# Antibody Fv mutations against a bacterial DRTGG domain-containing protein

Target, a DRTGG domain-containing protein: MKLSEVIDVIDGKVLCCTDLLDKEVKFGFSSDLMSDVLTLRDDDILLITGLANVQSVRTAELSDINAIVLVRNKVATQAMIDMATDADIMIITTKHSMFKASGLLFGKGLSPIY

Starting Fv, numbered sequentially along each chain: VH: QVQLQQSDAELVKPGASVKISCKASGYDFSIHQLHWAKQKPEQGLEWIGYIYLSKGEIKYNEKFKGKATLTADKSSSTAYMQLNSLTSEDSAVYFCKRKDYGHWGQGTTLTVSS VL: DIQMTQSPASLSVSVGETVTITCRASENIKDLLAWYQQKQGKSPQLLVYAADYLQDGVPSRFSGSGSGTQYSLKINSLQSEDFGSYYCQHHGVSSLTFGGGTRLEIK

In silico complex, binder last:
Amino acid sequence: MKLSEVIDVIDGKVLCCTDLLDKEVKFGFSSDLMSDVLTLRDDDILLITGLANVQSVRTAELSDINAIVLVRNKVATQAMIDMATDADIMIITTKHSMFKASGLLFGKGLSPIY
Amino acid sequence: QVQLQQSDAELVKPGASVKISCKASGYDFSIHQLHWAKQKPEQGLEWIGYIYLSKGEIKYNEKFKGKATLTADKSSSTAYMQLNSLTSEDSAVYFCKRKDYGHWGQGTTLTVSS
Amino acid sequence: DIQMTQSPASLSVSVGETVTITCRASENIKDLLAWYQQKQGKSPQLLVYAADYLQDGVPSRFSGSGSGTQYSLKINSLQSEDFGSYYCQHHGVSSLTFGGGTRLEIK
């Protein structure tokens, strides 16, 4: 699933790294617990979280994750956007809850990790 | 802090070539698209093309194929645009820009004297 | 190829007035749109990104709106420093498309 398709599915807004729009993601992972994200070993993960701060970006960087969905209209700080930009990580916001966003993406064929 | 520093203004004769540089700092130059745009005096902006080092991608607006040649040097974090067979129609300000929102170079004025 | 049609091309207004500039896209651009201010002899400066997100440091009298194919920039209570040129820009997958620009002049 291309990130441009992810945006369509979740009615997303792209806040940075628009040069990643044609990148594909294969797996979705929904969590507010970044220690669980650090255990992931798969490539092409889309992180879905309500944690709208630099911790999510740092965790994504360490796990080679290039895309984060922020749920519930969470506001990304400028520090989060700047760090994500420097790390080649797209930030997408959505009005949907974590469950709704995950369900919409799963229903369109995004695979779970477990 | 992202910065894009362009080379100085150029005054050249018709039929010559010129090479304009754009030095990037404050981010990893190789993993982002670098775009070029043309602006004639008191006119709008035209997209020229981009270079994307990590993917080995170079793309041109069809209008500028054969006119512009895009290159880059990863070790110096510098992008280059060569303009060939210059005419008075090439007199403009040329900007480099990251694809993402914001992040423009200061512009390079090219004057082709007839 | 996506086309961006920006209107008006120019506007003569007084300080304190409210201005609206519009961009129409030839197809749905999914809010991948930015607004820029350009002073004469300078590079464009970001005002609004993702259609309606205000860049840090930009005065709150600026606002973006719209979706799909139609987008607007609004300037409330115009100040003397707001005169200049304004551009919308679509951030496509592999290209950038600019609106034709709007020159905002003091009356």
């Amino acid at each position: 699933m291309k990130l441009s398709e992810v945006i369509d599915v979740i009615d997303g807004k792209v806040l940075c790294c628009t040069d990643l729009l044609d990148k594909e993601v294969k797996f979705g992972f929904s969590s507010d617990l970044m220690s669980d994200v650090l255990t992931l070993r798969d490539d092409d993960i889309l992180l879905i979280t309500g944690l709208a701060n630099v911790q999510s970006v740092r965790t994504a960087e360490l796990s080679d994750i290039n895309a984060i969905v922020l749920v519930r209209n969470k506001v990304a700080t400028q520090a989060m956007i700047d760090m994500a930009t420097d790390a080649d990580i797209m930030i997408i916001t959505t009005k949907h809850s974590m469950f709704k966003a995950s369900g919409l993406l799963f229903g369109k064929g995004l695979s779970p990790i477990y | 802090q992202v910065q894009l520093q362009q080379s100085d203004a150029e005054l050249v004769k018709p039929g010559a070539s010129v090479k304009i540089s754009c030095k990037a700092s404050g981010y990893d130059f190789s993993i982002h698209q670098l775009h070029w745009a043309k602006q004639k005096p008191e006119q709008g902006l035209e997209w020229i093309g981009y270079i994307y080092l990590s993917k080995g991608e170079i793309k041109y607006n069809e209008k500028f194929k054969g006119k512009a040649t895009l290159t880059a040097d990863k070790s110096s974090s510098t992008a280059y645009m060569q303009l060939n067979s210059l005419t008075s129609e090439d007199s403009a300000v040329y900007f480099c820009k990251r694809k993402d929102y914001g992040h423009w170079g200061q512009g390079t004025t090219l004057t082709v004297s007839s | 190829d996506i086309q961006m049609t920006q209107s008006p091309a120019s506007l003569s207004v007084s300080v304190g007035e409210t201005v609206t500039i519009t961009c129409r896209a030839s197809e749905n651009i999914k809010d991948l749109l930015a607004w820029y201010q350009q002073k004469q002899g300078k590079s464009p400066q970001l005002l609004v990104y993702a259609a309606d997100y205000l860049q840090d440091g930009v005065p709150s009298r600026f606002s973006g709106s719209g979706s799909g194919t139609q987008y607007s920039l609004k300037i409330n209570s115009l100040q003397s420093e707001d005169f200049g040129s304004y551009y919308c820009q679509h951030h496509g997958v592999s290209s950038l498309t600019f609106g034709g620009g709007t020159r905002l002049e003091i009356k």

All structures and outcomes here are computed, and no affinity has been measured.

## Candidate 1

The starting Fv, the initial template, receives light Y49→K and light V93→H. Framework Y49 rests against target L15, and CDR-L3 V93 against target D22. Predicted affinity is lower, so the template stays. The lysine lies against target I81, while the histidine hydrogen-bonds to target D22 and touches S4. Heavy K55 loses its salt bridge to target D22, and heavy D100 approaches target D19, a like charge. These changes may outweigh the new hydrogen bond.

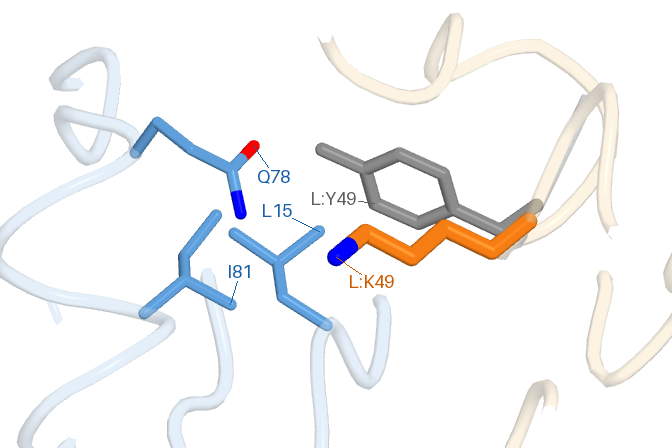
Light Y49→K near target L15, Q78 and I81, with the old side chain gray, the new one orange and target residues blue. Each close-up shows one of several predicted models, with close polar atoms joined by dashes; only those that persist from model to model count as bonds in the text.

## Candidate 2

Heavy K99→G is paired with light Y53→R. In CDR-H3, K99 contacts target T18 and D19 and hydrogen-bonds to the T18 backbone; in CDR-L2, Y53 covers target K13 and L15. Predicted affinity is much lower, and no reliable complex emerges. Removing a positive charge near aspartate and adding one near lysine could each be costly.

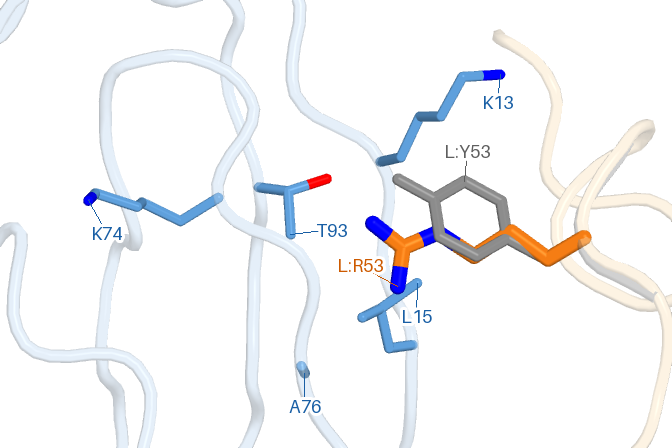
Light Y53→R, overlaid on the template's pose, near target K13, L15 and A76.

## Candidate 3

The mutations are heavy H32→N and heavy K99→E. H32, in CDR-H1, hydrogen-bonds to target D19 and touches D88, while K99 contacts target T18 and D19. The candidate has much lower predicted affinity, and its placement is uncertain. Glutamate beside target D19 would plausibly be repelled, although the asparagine's effect cannot be separated.

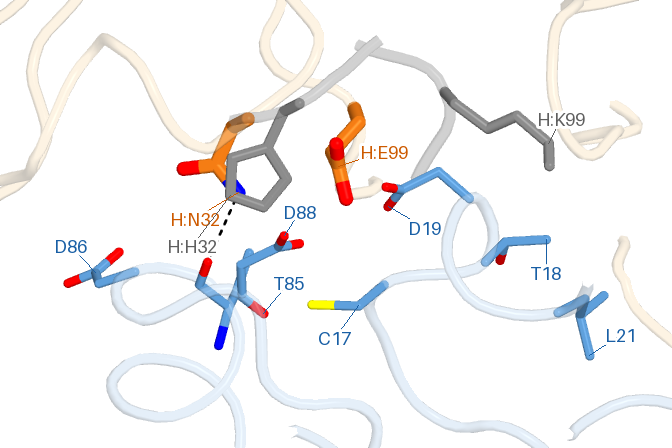
Heavy K99→E and H32→N near target T18, D19 and D88.

## Candidate 4

Heavy I31→R accompanies light Y49→R. I31, in CDR-H1, only grazes target D88, and Y49 lies against target L15. Predicted affinity is higher, and this candidate becomes the template.

Light R49 retains the contact with target L15 and adds a hydrogen bond to its backbone, whereas heavy R31 merely brushes target A87 and D88. Heavy R98 now forms a salt bridge with target D86, and heavy H32 and D100 reach target D86 and T85, respectively. These gains apparently outweigh the lost bonds from heavy H32, K55 and D100 to target D19, D22 and C17.

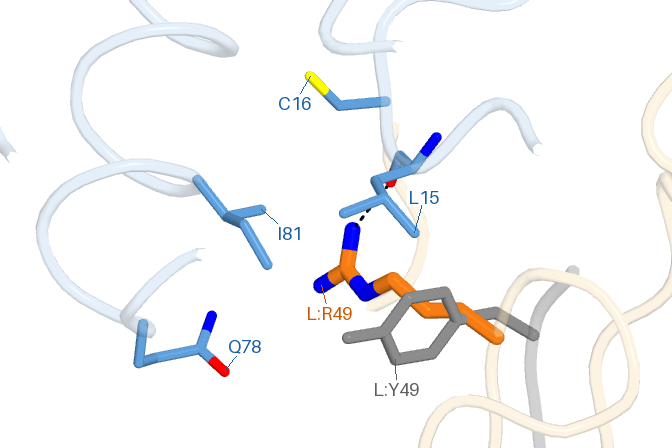
Light Y49→R near target L15, C16 and I81.

## Candidate 5

This candidate carries heavy H32→F and light K30→L. H32 sits against target D86, and K30, in CDR-L1, pairs with target D8. The result is much lower predicted affinity. Phenylalanine still touches target D86, but leucine finds no stable partner, and the Fv shifts, losing light-chain contacts with target L15, L21 and A76. Nonpolar side chains probably suit these acidic sites poorly.

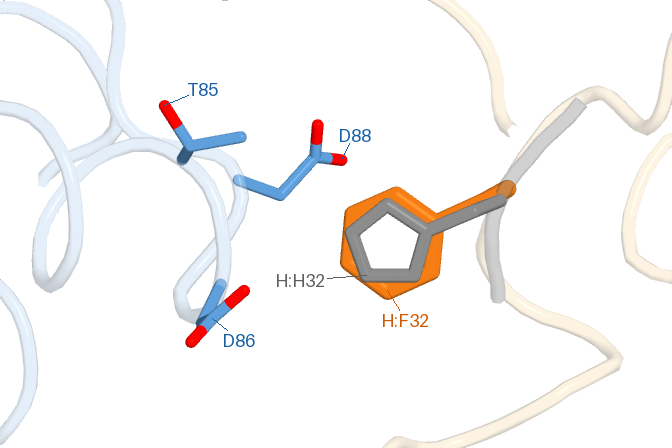
Heavy H32→F near target T85, D86 and D88.

## Candidate 6

Light R49→I and light Y53→V are introduced together. Both original residues contact target L15; R49 also hydrogen-bonds to its backbone, while Y53 touches target I81 and bonds to the A76 backbone. Predicted affinity is far lower. Isoleucine still meets target L15, but valine scarcely reaches it, and heavy-chain contacts with target T85 and D86 disappear. Neither new side chain can hydrogen-bond, suggesting that this patch needs polar groups and reach as well as hydrophobic contact.

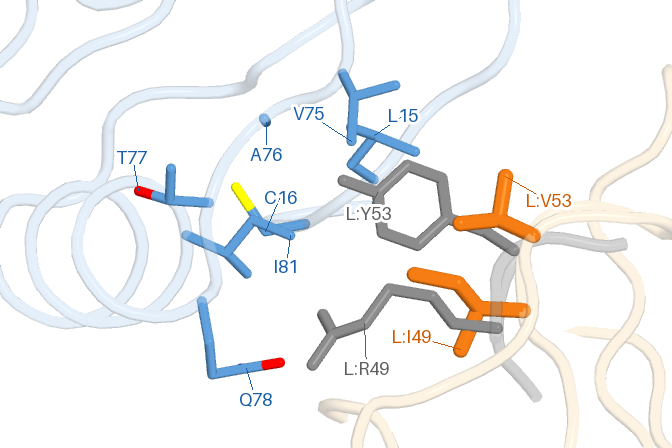
Light Y53→V and R49→I near target L15, A76 and I81.

## Candidate 7

Heavy R98→N is combined with light D56→L. R98, in CDR-H3, forms a salt bridge with target D86, and D56, in CDR-L2, touches target Q78. Compared with the template, predicted affinity is lower. Leucine preserves the contact with target Q78, but the shorter, neutral asparagine makes no consistent contact. The missing salt bridge is a likely cause.

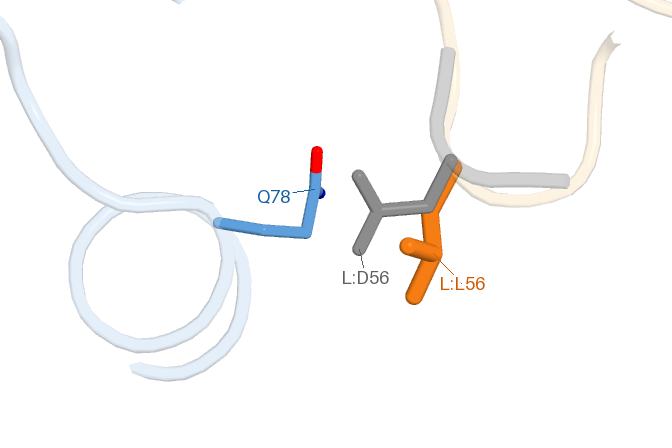
Light D56→L beside target Q78, with the template overlaid on the candidate's pose.

## Candidate 8

The heavy chain receives Q33→H in CDR-H1 and Y52→K in CDR-H2. Both original residues make only marginal contact with target D19. The pair gives higher predicted affinity and is carried forward in the template.

Heavy H33 settles against target D19, and heavy K52 lies at the edge of contact with target D19 and D88. Heavy K99, D100 and Y101 gain contacts with target C17 and T18, including a bond from D100 to the C17 backbone. Closer packing and extra positive charge near the aspartates may both help.

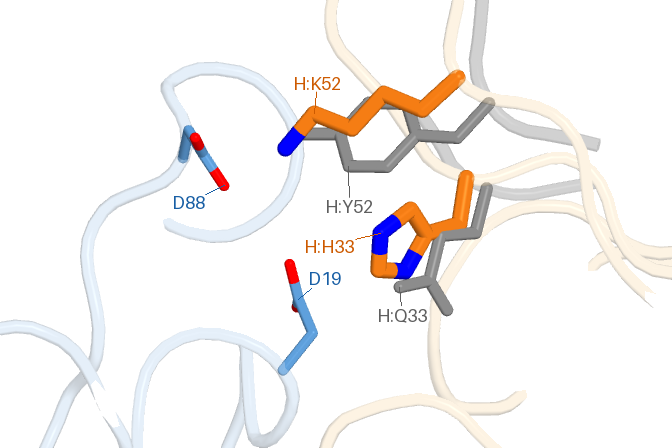
Heavy Y52→K and Q33→H near target D19 and D88.

## Candidate 9

The light chain takes L32→R and D52→E. L32, in CDR-L1, nestles against target V14, T18 and L21; D52, in CDR-L2, pairs with target K13. Predicted affinity is much lower. Glutamate preserves the salt bridge, but arginine retains only the contact with target L21, and heavy Y101 leaves target T18. A charged group probably fits this largely nonpolar patch less well than leucine.

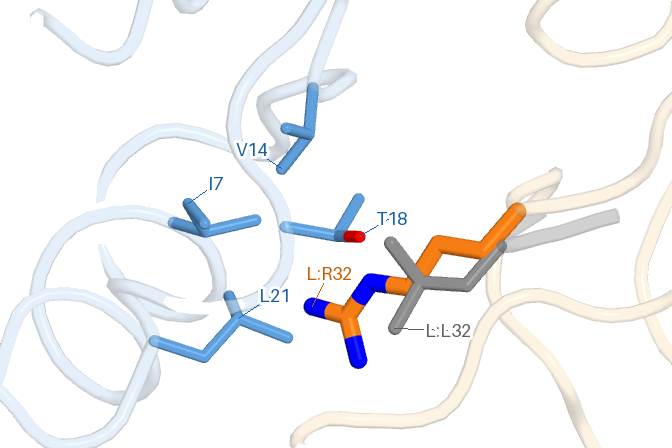
Light L32→R near target V14, T18 and L21.

## Candidate 10

Heavy R98→K and heavy D100→P alter CDR-H3, where R98 pairs with target D86 and D100 hydrogen-bonds to the target C17 backbone. Far lower predicted affinity follows, with no dependable binding geometry. Lysine keeps the charge but has less reach, while proline lacks an amide hydrogen and could distort the loop. Either may contribute.

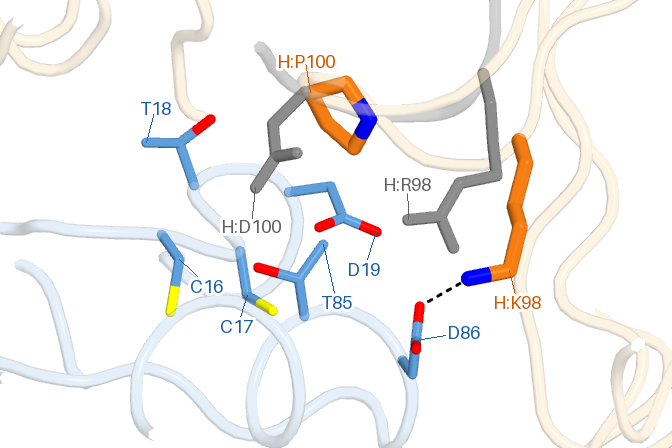
Heavy D100→P and R98→K near target C17, T18 and D86.

## Candidate 11

Heavy R98→Y and light K30→T replace residues that form salt bridges with target D86 and D8, respectively. Predicted affinity is again much lower, and the Fv cannot be placed with confidence. Both replacements are neutral, so the loss of charge pairing on both chains is a plausible explanation.

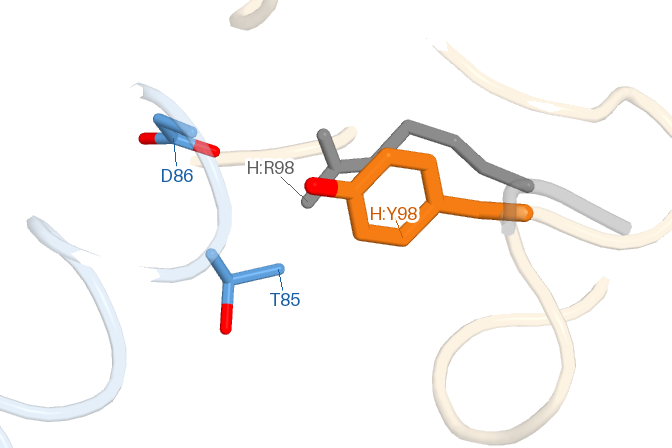
Heavy R98→Y, overlaid on the template's pose, near target T85 and D86.

## Candidate 12

Here the mutations are heavy K99→L and light K30→R. K99 now touches target C17 and forms salt bridges with D19 and D88, while K30 pairs with target D8. This combination has much lower predicted affinity. Arginine maintains the bridge to target D8, whereas leucine simply rests against target D19. The likelier cause is the loss of positive charge between the target's aspartates.

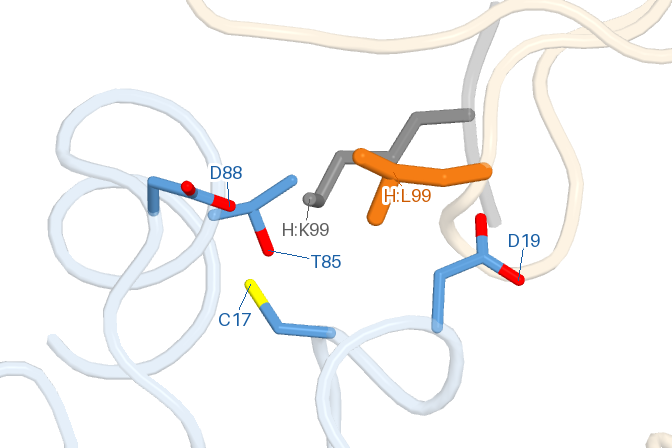
Heavy K99→L near target C17, D19 and D88.

## Candidate 13

Heavy D100→L joins light Y53→R. D100 hydrogen-bonds to the target C17 backbone, and Y53 covers target L15 and bonds to the A76 backbone. Predicted affinity is far lower than the template's. The Fv adopts another pose, with leucine against target D82 and D86, its backbone bonded to D86, and arginine just reaching target Q78. The original hydrogen bonds may help hold the template's orientation.

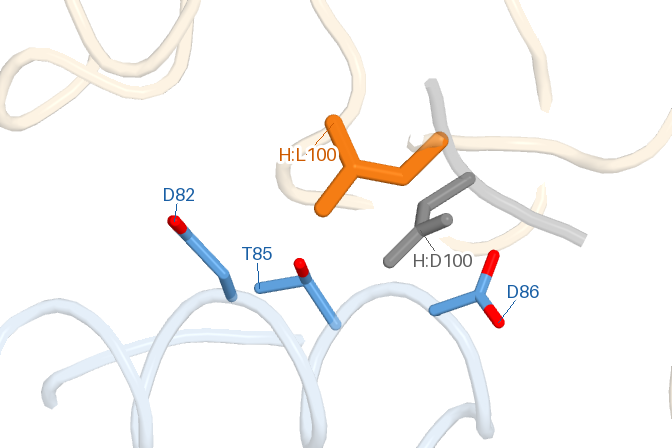
Heavy D100→L near target D82, T85 and D86, with the template overlaid on the candidate's pose.

## Candidate 14

Heavy K99→D is tested with light V93→L. K99 bridges target D19 and D88 and touches C17; V93 contacts target D22. The predicted affinity is lower. Leucine extends to target D19, and heavy D100 gains a hydrogen bond to target T18. However, the new aspartate only contacts target T85, and heavy R98 loses its bridge to target D86. Charge reversal probably disfavors this acidic region, although the contacts do not explain why the decline is milder than with leucine at heavy 99.

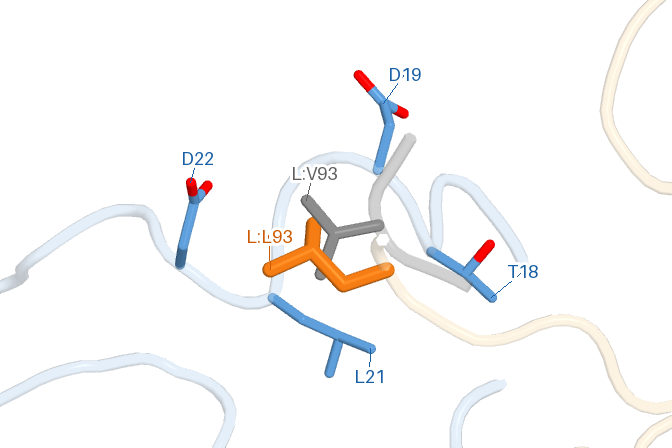
Light V93→L near target D19, L21 and D22.

## Candidate 15

Heavy H32→N is paired with light H91→A. H32 touches target D86 and D88 and hydrogen-bonds to the D86 backbone, while H91, in CDR-L3, hydrogen-bonds to target T18. Predicted affinity is higher, making this the new template.

Asparagine bonds to the target T85 backbone, and alanine bonds to target T18 through its own backbone. Heavy R31 gains a salt bridge with target E61, and heavy D100 a hydrogen bond to target T18, although light R49 and Y53 lose packing against target L15. Smaller side chains may let the loops settle more favorably. Heavy H32→N also appears in candidate 3, which suggests that heavy K99→E drives the decline there.

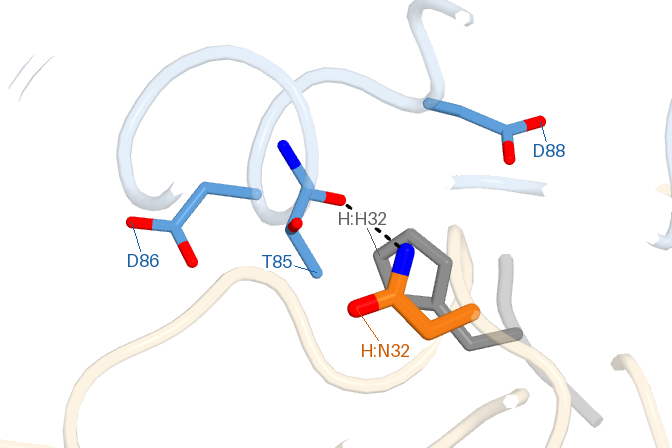
Heavy H32→N near target T85, D86 and D88.

## Candidate 16

Light G92→N and light V93→Q modify CDR-L3. G92 skims target T18 and D19, and V93 touches target D22. Predicted affinity is essentially unchanged, and the template is retained. Asparagine remains peripheral, while glutamine contacts target D19 and D22. Light R49 and Y53 regain packing against target L15, but light A91 loses its bond to target T18, so gains and losses may cancel.

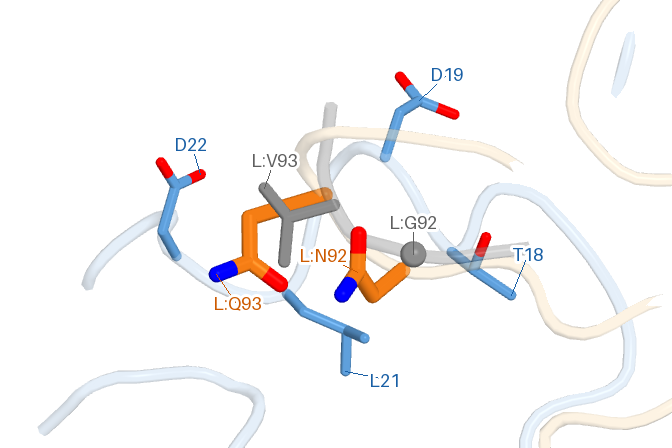
Light V93→Q and G92→N near target T18, D19, L21 and D22.

## Final design and target preferences

Candidate 15 is the best design, with a confidently modelled interface and much higher predicted affinity than the starting Fv. It carries heavy I31→R, H32→N, Q33→H and Y52→K, and light Y49→R and H91→A.

Final sequence: VH: QVQLQQSDAELVKPGASVKISCKASGYDFSRNHLHWAKQKPEQGLEWIGYIKLSKGEIKYNEKFKGKATLTADKSSSTAYMQLNSLTSEDSAVYFCKRKDYGHWGQGTTLTVSS VL: DIQMTQSPASLSVSVGETVTITCRASENIKDLLAWYQQKQGKSPQLLVRAADYLQDGVPSRFSGSGSGTQYSLKINSLQSEDFGSYYCQHAGVSSLTFGGGTRLEIK

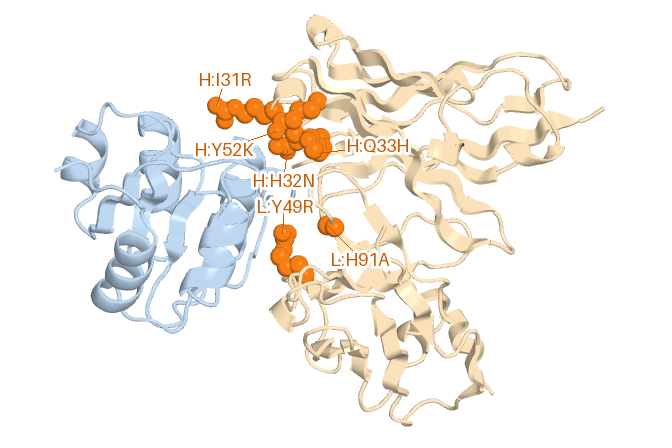
The final complex, with the target pale blue, the Fv pale orange and side chains that differ from the start as orange spheres.

Because mutations come in pairs, preferences at single positions remain inferences. The predictions favor positive charge facing the target's acidic residues: heavy K52 and K99 at D19 and D88, heavy R98 at D86, heavy R31 at E61, and light K30 at D8. Target K13 takes the opposite charge, from light D31 and D52.

Target V14, T18 and L21 suit a nonpolar side chain at light L32. Around target L15, A76 and I81, light R49 and Y53 combine packing with hydrogen bonds to the target backbone. Compact polar residues fit at heavy N32 and D100, bonding to target T85 and to C17 and T18, respectively. Heavy H33 packs against target D19, and a small residue serves at light A91, while light 92 and 93 appear more tolerant.

The predictions disfavor neutral or acidic replacements for heavy R98 and K99, neutral ones for light K30, proline or leucine at heavy 100, arginine at light 32 or 53, and short aliphatic residues at light 49 and 53.